Scientist: A histidine flanked by two prolines marks this site on 2-amino-4-hydroxy-6-hydroxymethyldihydropteridine pyrophosphokinase from Bacteroidota. The binder is a nanobody, numbered sequentially rather than by an antibody scheme.

The target sequence: MARVFLLLGGNQGDRLKTLSRAKEEITQRIGELKRESSVYETAPWGFEGDAFFLNQLLVVETEMGAEAVLEAALDIENNLGRRRAEQHWAGRSMDIDILLYDNLIVDKKNLSIPHPRLHLRRFALEPLNEIAGDLEHPVLGKTMSTLLLECKDKLTVTALVDK

The starting binder: EVQLVESGGGLVKPGGSLRLSCAASGFTYNDLYMAWFRQAPGKEREFVSKIDLDGTINYADSVKGRFTISRDNAKNSLYLQMNSLRAEDTAVYYCARVEISEDGIEIIWGQGTLVTVSS

Modelled complex:
Amino acid sequence: MARVFLLLGGNQGDRLKTLSRAKEEITQRIGELKRESSVYETAPWGFEGDAFFLNQLLVVETEMGAEAVLEAALDIENNLGRRRAEQHWAGRSMDIDILLYDNLIVDKKNLSIPHPRLHLRRFALEPLNEIAGDLEHPVLGKTMSTLLLECKDKLTVTALVDK
Amino acid sequence: EVQLVESGGGLVKPGGSLRLSCAASGFTYNDLYMAWFRQAPGKEREFVSKIDLDGTINYADSVKGRFTISRDNAKNSLYLQMNSLRAEDTAVYYCARVEISEDGIEIIWGQGTLVTVSS
């Protein structure tokens, strides 16, 4: 069994419903949900479209290897954000990023684990600090809480209260 | 182009010592974050030690007190002194340059040097 950290994000439509749908798909197709962060709201910066992103971090226990998890995540994204003819103006309804897979280091063309930019993104570090603040980054050797303190991303990231 | 060449691996008895070297070429002024990783047969590659851009040194808990990382900036070389070696230290050891930028993390790996700790 491997512990996988999946960051969900979306800025289109009923974002909470889409997050809930993504969690169901992940639980059915990838593995058992062990932990979930609060839902975080991030103000858009330089983007056109819906005003705010919602992000949530999931910790899933799986028998699947990292590439299989990636393939399943991509398929779930397609199911949630299926487009038929036109996509120029539509954002993605849901992104699913692999942030971490145990202490594994993968450096392949189509898959990088730890996610190469997780330490640059406050919307990733806030939920990581919430549920795994003492976890050390496998490459950087710093805890998630330390990475959050050092993060220069100035976007406001706010945990949504209970809905 | 940055290249990393490790040396100093070999067979050593438990309790013994080895010193690994990594020669780096293709220097730029922001290529100062260097690290050692290792990979045992059938296991995932794991962090061993690093020297950060500001000179901060960190060790994995499994090697603290036994391993010492150092760097010679004039020779653009990284070293790992390994003392009190144990069977569990058997692995291929990789030198890595970690580039941290606004675009994320990029890792440049050496070819590795094998360390075998056995009676």
């Amino acid at each position: 069994m491997a512990r996988v950290f999946l960051l969900l994000g979306g800025n289109q439509g009923d974002r909470l419903k889409t997050l809930s749908r993504a969690k169901e798909e992940i639980t059915q197709r990838i593995g058992e949900l062990k932990r979930e962060s609060s839902v975080y709201e991030t103000a858009p910066w330089g983007f056109e479209g819906d005003a705010f992103f919602l992000n949530q971090l999931l910790v899933v226990e799986t028998e699947m290897g990292a590439e299989a998890v990636l393939e399943a995540a991509l398929d779930i994204e397609n199911n949630l954000g299926r487009r038929r003819a036109e996509q120029h103006w539509a954002g993605r309804s849901m992104d699913i990023d692999i942030l971490l897979y145990d202490n594994l280091i993968v450096d392949k063309k189509n898959l990088s684990i730890p996610h190469p930019r997780l330490h640059l993104r406050r919307f990733a570090l806030e939920p990581l600090n919430e549920i795994a603040g003492d976890l050390e980054h496998p490459v950087l050797g710093k805890t998630m809480s330390t990475l959050l303190l050092e993060c220069k991303d100035k976007l406001t990231v706010t945990a949504l209260v209970d809905k | 182009e940055v290249q990393l060449v490790e040396s100093g691996g070999g067979l050593v008895k438990p309790g013994g010592s080895l010193r690994l070297s990594c020669a780096a070429s293709g220097f730029t002024y922001n290529d100062l974050y260097m690290a050692w990783f290792r990979q045992a047969p059938g296991k995932e590659r794991e962090f061993v030690s690093k020297i950060d851009l500001d000179g901060t040194i960190n060790y994995a808990d499994s090697v603290k007190g036994r391993f010492t990382i150092s760097r010679d900036n004039a020779k653009n070389s990284l070293y790992l002194q390994m003392n009190s070696l144990r069977a569990e230290d058997t692995a291929v050891y990789y030198c890595a340059r970690v580039e941290i930028s606004e675009d994320g993390i990029e890792i440049i790996w050496g070819q590795g040097t094998l360390v075998t700790v056995s009676s």

Colleague: All structures and outcomes here are computed rather than measured, with each effect drawn from comparing predicted interfaces. Each candidate is judged against the parent sequence, the best design so far.

Scientist: Does binding rise after Ile105Tyr, in the binder's CDR3?

Colleague: Yes, predicted binding rises, and this becomes the parent sequence. The start has no reliable placement on the target. Tyr105 hydrogen-bonds to the backbone of target Pro114, pairs its own backbone with Pro116, and rests against Pro116, His119, His137 and Val139. Its ring and hydroxyl seem to suit a largely nonpolar patch with exposed backbone.

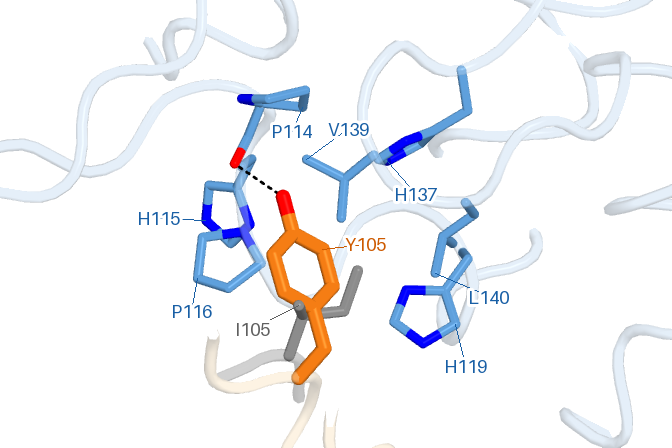
Ile105Tyr, with the old side chain gray, the new one orange, and target residues including Pro114, Pro116 and His137 blue. In every panel, a dashed line is a polar contact in that particular model; the text follows the consensus of the predictions, so the two can differ.

Scientist: How does Tyr105Leu compare with the parent sequence?

Colleague: Its predicted affinity falls far short. The binder no longer docks convincingly, perhaps because leucine offers neither a flat ring nor a side-chain hydrogen bond to target Pro114.

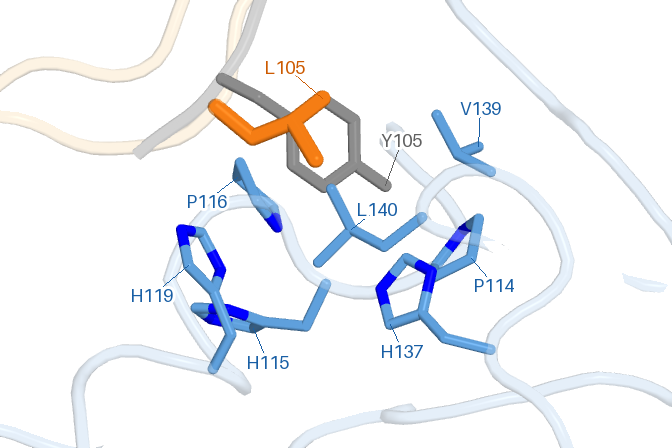
Tyr105Leu beside target Pro114, Pro116 and Val139.

Scientist: If I introduce Tyr105Phe, does binding go down?

Colleague: Yes, modelled binding drops, and the placement becomes uncertain. Phenylalanine lacks only the hydroxyl, which suggests that the bond to target Pro114 matters.

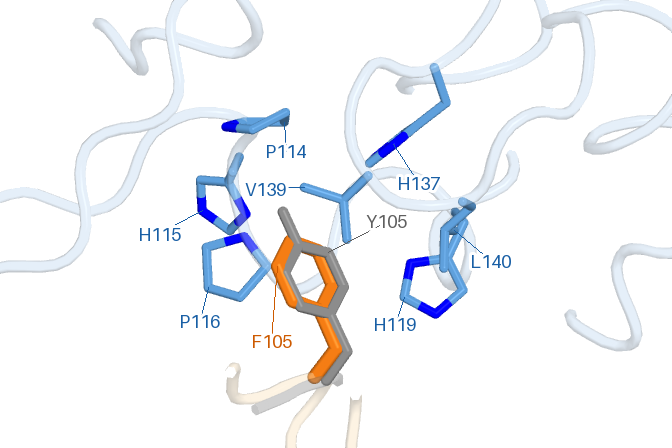
Tyr105Phe with target Pro114, Pro116 and His137.

Scientist: Is Glu102Leu, also in CDR3, bad news for binding?

Colleague: Yes, very bad news in the prediction, with no dependable docking. Glu102 only grazes target Leu120, so its contacts don't explain the loss. This position may prefer a polar side chain.

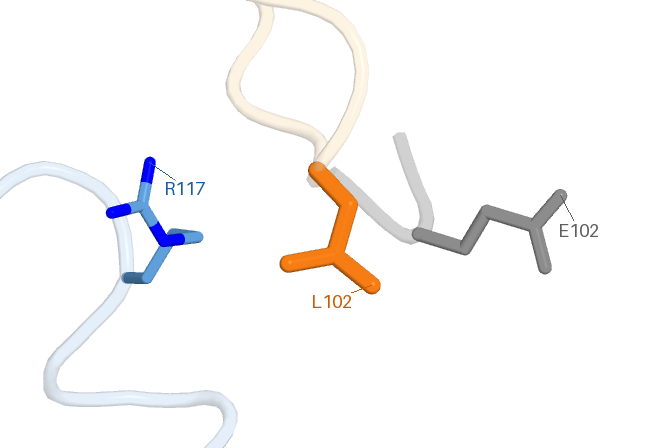
Glu102Leu laid onto the parent's pose, near target Arg117.

Scientist: Does Tyr105Met improve binding?

Colleague: No, it makes predicted binding worse, and the binder finds no clear position. Flexible methionine probably cannot replace the ring against target Pro116 or the hydroxyl's bond to Pro114.

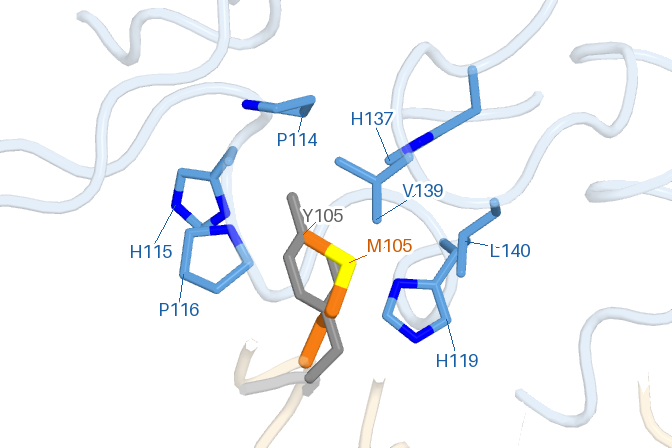
Tyr105Met among target Pro114, Pro116, His119 and Val139.

Scientist: Does binding rise after Asp52Trp, in CDR2?

Colleague: Yes, computed binding rises sharply, and the substitution is carried forward. Aspartate makes no lasting contact, whereas tryptophan brushes target Val139, Leu140 and Gly141, although binder Tyr33 stops packing against Leu140. A broad ring plausibly suits this nonpolar loop better than a charge, but such light contacts explain the gain only partly.

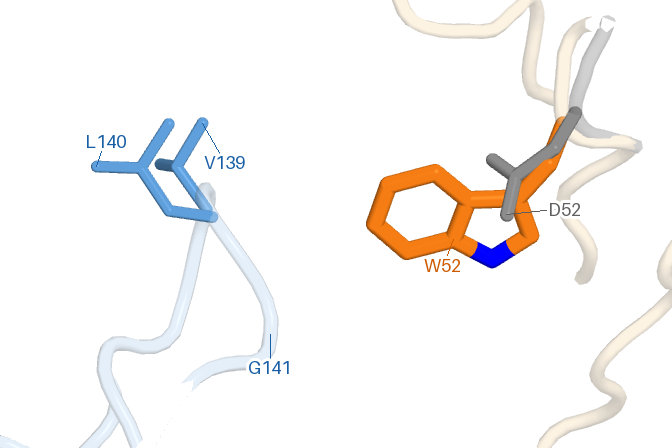
Asp52Trp by target Val139, Leu140 and Gly141, with the old binder laid onto the new pose.

Scientist: How does Tyr105Trp compare in affinity?

Colleague: It is predicted to match the parent sequence closely, so tyrosine stays. Tryptophan keeps the hydrogen bonds to target Pro114 and Pro116 and the packing against Pro116 and Val139, while trading His137 and Leu140 for Ile113 and Pro114. Its ring NH apparently stands in for the hydroxyl.

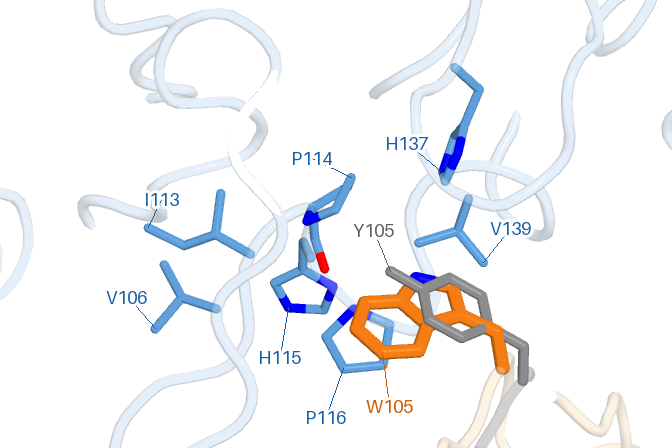
Tyr105Trp with target Ile113, Pro114, Pro116 and Val139.

Scientist: If I introduce Tyr105Glu + Ile107Gln, both in CDR3, does binding go down?

Colleague: Yes, predicted binding drops steeply, leaving no trustworthy pose. Glutamate puts a charge where the ring was, and glutamine replaces an isoleucine that lightly touches target Ile105 and Asp107. Their effects cannot be separated.

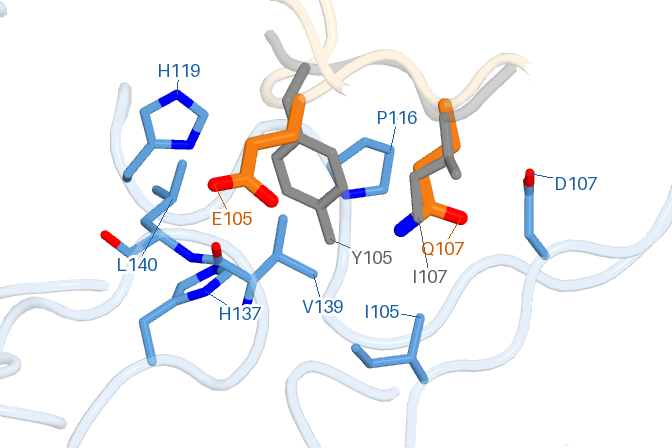
Tyr105Glu + Ile107Gln laid onto the parent's pose, with target Ile105, Asp107, Pro116 and Val139.

Scientist: Is Trp52Met bad news?

Colleague: Yes, modelled binding is far weaker. Methionine keeps none of tryptophan's light contacts with target Val139, Leu140 and Gly141. Being hydrophobic seems insufficient here without the ring's breadth.

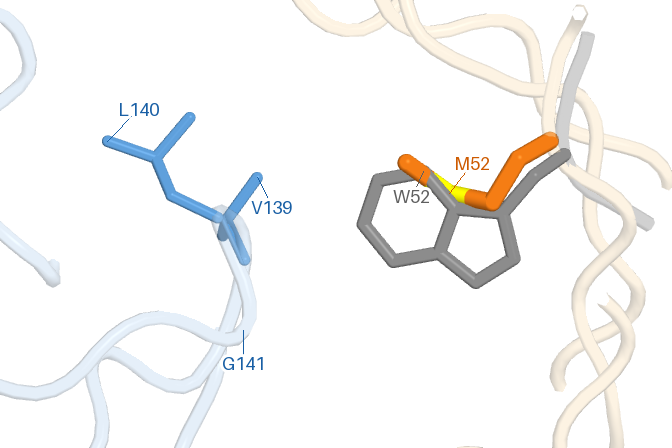
Trp52Met beside target Val139, Leu140 and Gly141.

Scientist: Does Lys50Phe, in CDR2, improve binding?

Colleague: No, it makes predicted binding much worse, and the docking becomes unreliable. Lysine only skims target Pro138 and Val139. A rigid ring may fit poorly there, though those contacts don't establish a cause.

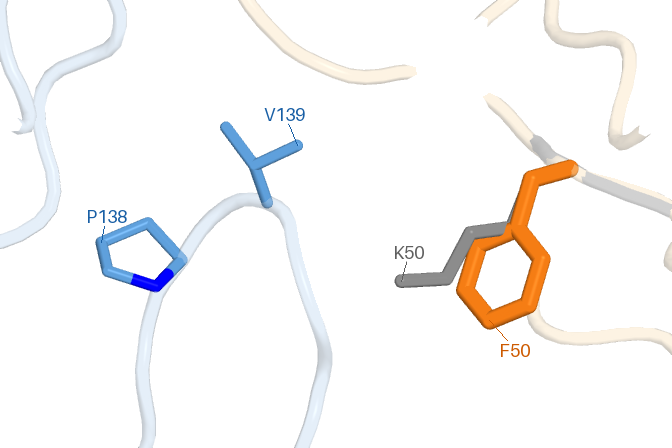
Lys50Phe laid onto the parent's pose, near target Pro138 and Val139.

Scientist: Does binding rise after Ile107His?

Colleague: No, it is predicted to fall. Isoleucine brushes target Ile105 and Asp107, while histidine presses against Asp107 alone. Binder Tyr33 also loses its hydrogen bond to the backbone of target Val139, which may outweigh the closer packing.

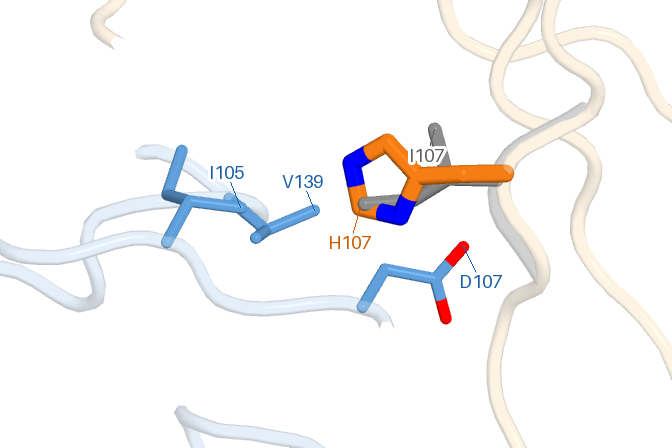
Ile107His with target Ile105, Asp107 and Val139.

Scientist: How does the Tyr105Arg candidate compare with the parent sequence?

Colleague: It falls far short in predicted affinity and has no settled pose. Arginine can donate hydrogen bonds, but its charged, flexible chain probably sits poorly among target Pro116, Val139 and Leu140.

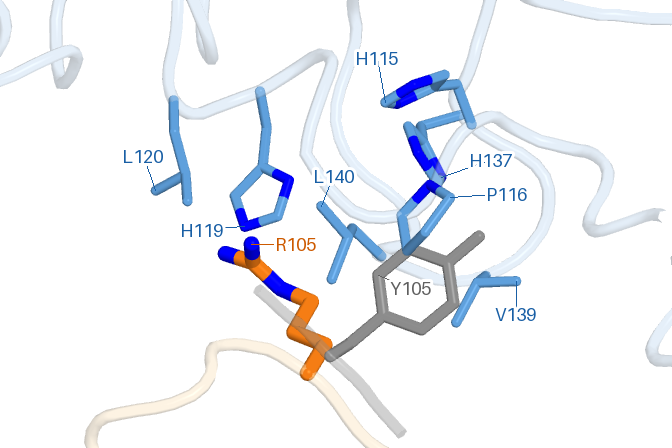
Tyr105Arg laid onto the parent's pose, among target Pro116, His137, Val139 and Leu140.

Scientist: If I introduce Asp31Thr + Glu102Asp, in CDR1 and CDR3, does binding go down?

Colleague: No, predicted binding goes up, and both substitutions join the parent sequence. Binder position 31 makes no persistent contact before or after, and position 102 still just grazes target Leu120. The contacts don't explain the gain, and neither substitution can take the credit alone.

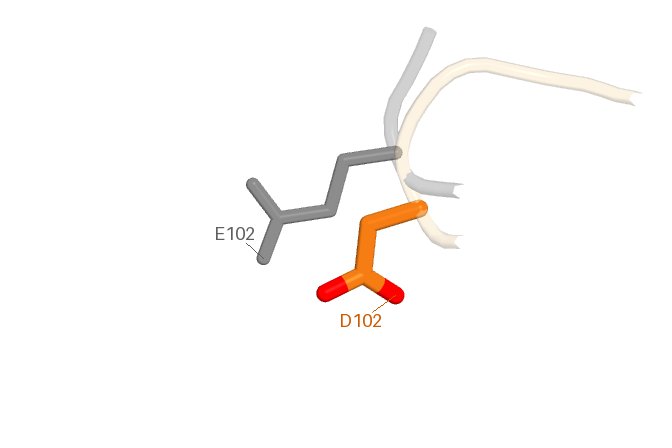
Glu102Asp, with no target residue close enough to draw.

Scientist: Is Tyr105Asn bad news for binding?

Colleague: Yes, the predicted loss is large, and the binder cannot be placed with confidence. Asparagine has a hydrogen-bond donor, but is probably too short to reach target Pro114 while covering Pro116, His137 and Val139.

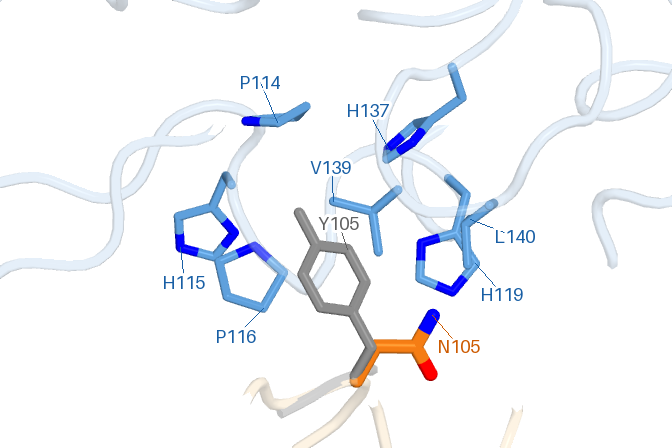
Tyr105Asn laid onto the parent's pose, with target Pro114, Pro116, His137 and Val139.

Scientist: Does Ser101Thr, in CDR3, improve binding?

Colleague: No, it makes computed binding worse. Neither residue touches the target consistently, but binder Tyr105 loses its backbone hydrogen bond with target Pro116 while gaining packing against His119. The branched side chain may shift the loop, showing how a residue outside the interface can still matter.

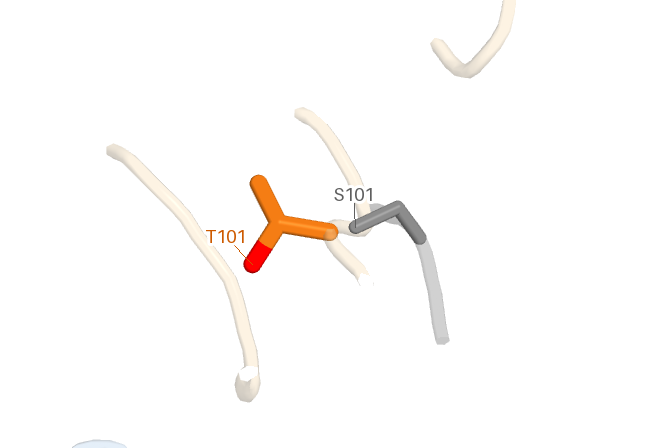
Ser101Thr, with no target residue near enough to show.

Scientist: Does binding rise after Ile107Arg?

Colleague: No, predicted binding falls a long way, with no convincing pose. Isoleucine lightly contacts target Ile105, Asp107 and Val139. Although that aspartate might seem to invite a salt bridge, arginine may be too long or too polar for its nonpolar neighbors.

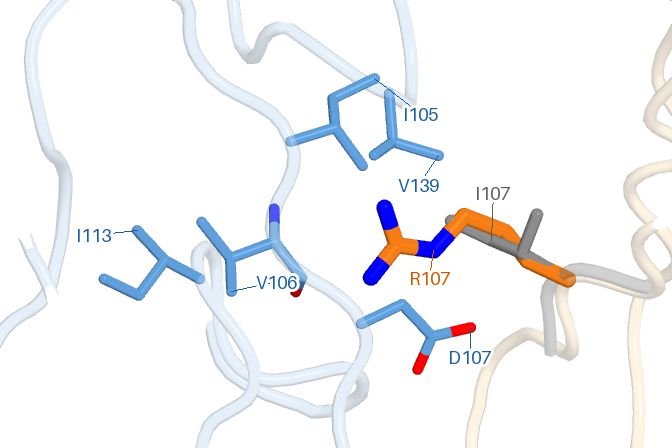
Ile107Arg laid onto the parent's pose, near target Ile105, Asp107 and Val139.

Scientist: How does Lys50Phe + Tyr105Thr compare with the parent sequence?

Colleague: Its modelled affinity falls far short, and its placement is unresolved. It removes both the lysine brushing target Val139 and the ring lying against Pro116. Lys50Phe was already damaging alone, so threonine's share is unknown.

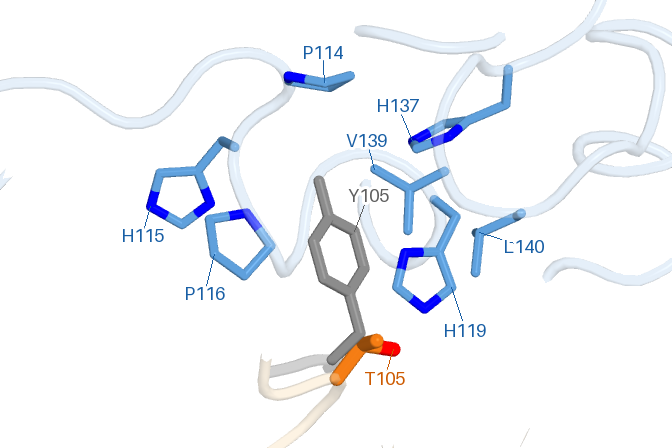
Tyr105Thr laid onto the parent's pose, with target Pro114, Pro116 and Val139.

Scientist: Which design comes out best overall?

Colleague: The one carrying Asp31Thr + Asp52Trp + Glu102Asp + Ile105Tyr. It has a confidently modelled interface and is predicted to bind far better than the start.

Its sequence: EVQLVESGGGLVKPGGSLRLSCAASGFTYNTLYMAWFRQAPGKEREFVSKIWLDGTINYADSVKGRFTISRDNAKNSLYLQMNSLRAEDTAVYYCARVEISDDGYEIIWGQGTLVTVSS

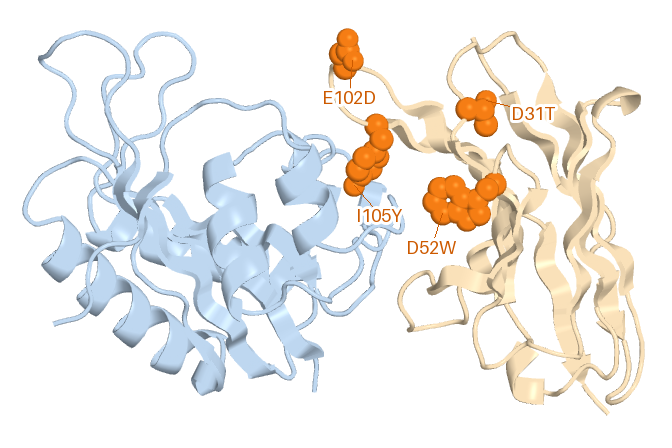
The whole final complex, with the target pale blue, the binder pale orange, and side chains that differ from the start as orange spheres.

Scientist: So what does this target want from a binder?

Colleague: The predictions favor an aromatic ring with a hydrogen-bond donor at binder position 105, either tyrosine or tryptophan, bonding to the backbone of target Pro114 and lying against Pro116 and Val139. Binder Tyr33, in CDR1, packs against target Val139 and bonds to its backbone. The framework also carries the interface: Phe37 meets target Ile105, Glu44 rests on target Leu104, and Trp109 packs against and hydrogen-bonds to target Asp107.

Around that core, the predictions favor a binder with broad tryptophan at 52, lysine at 50, small serine at 101, nonpolar isoleucine at 107, and an acidic residue at 102, best as aspartate paired with Thr31. They disfavor losing either the ring or the donor at 105, as well as methionine at 52, phenylalanine at 50, threonine at 101, leucine at 102, and histidine or arginine at 107.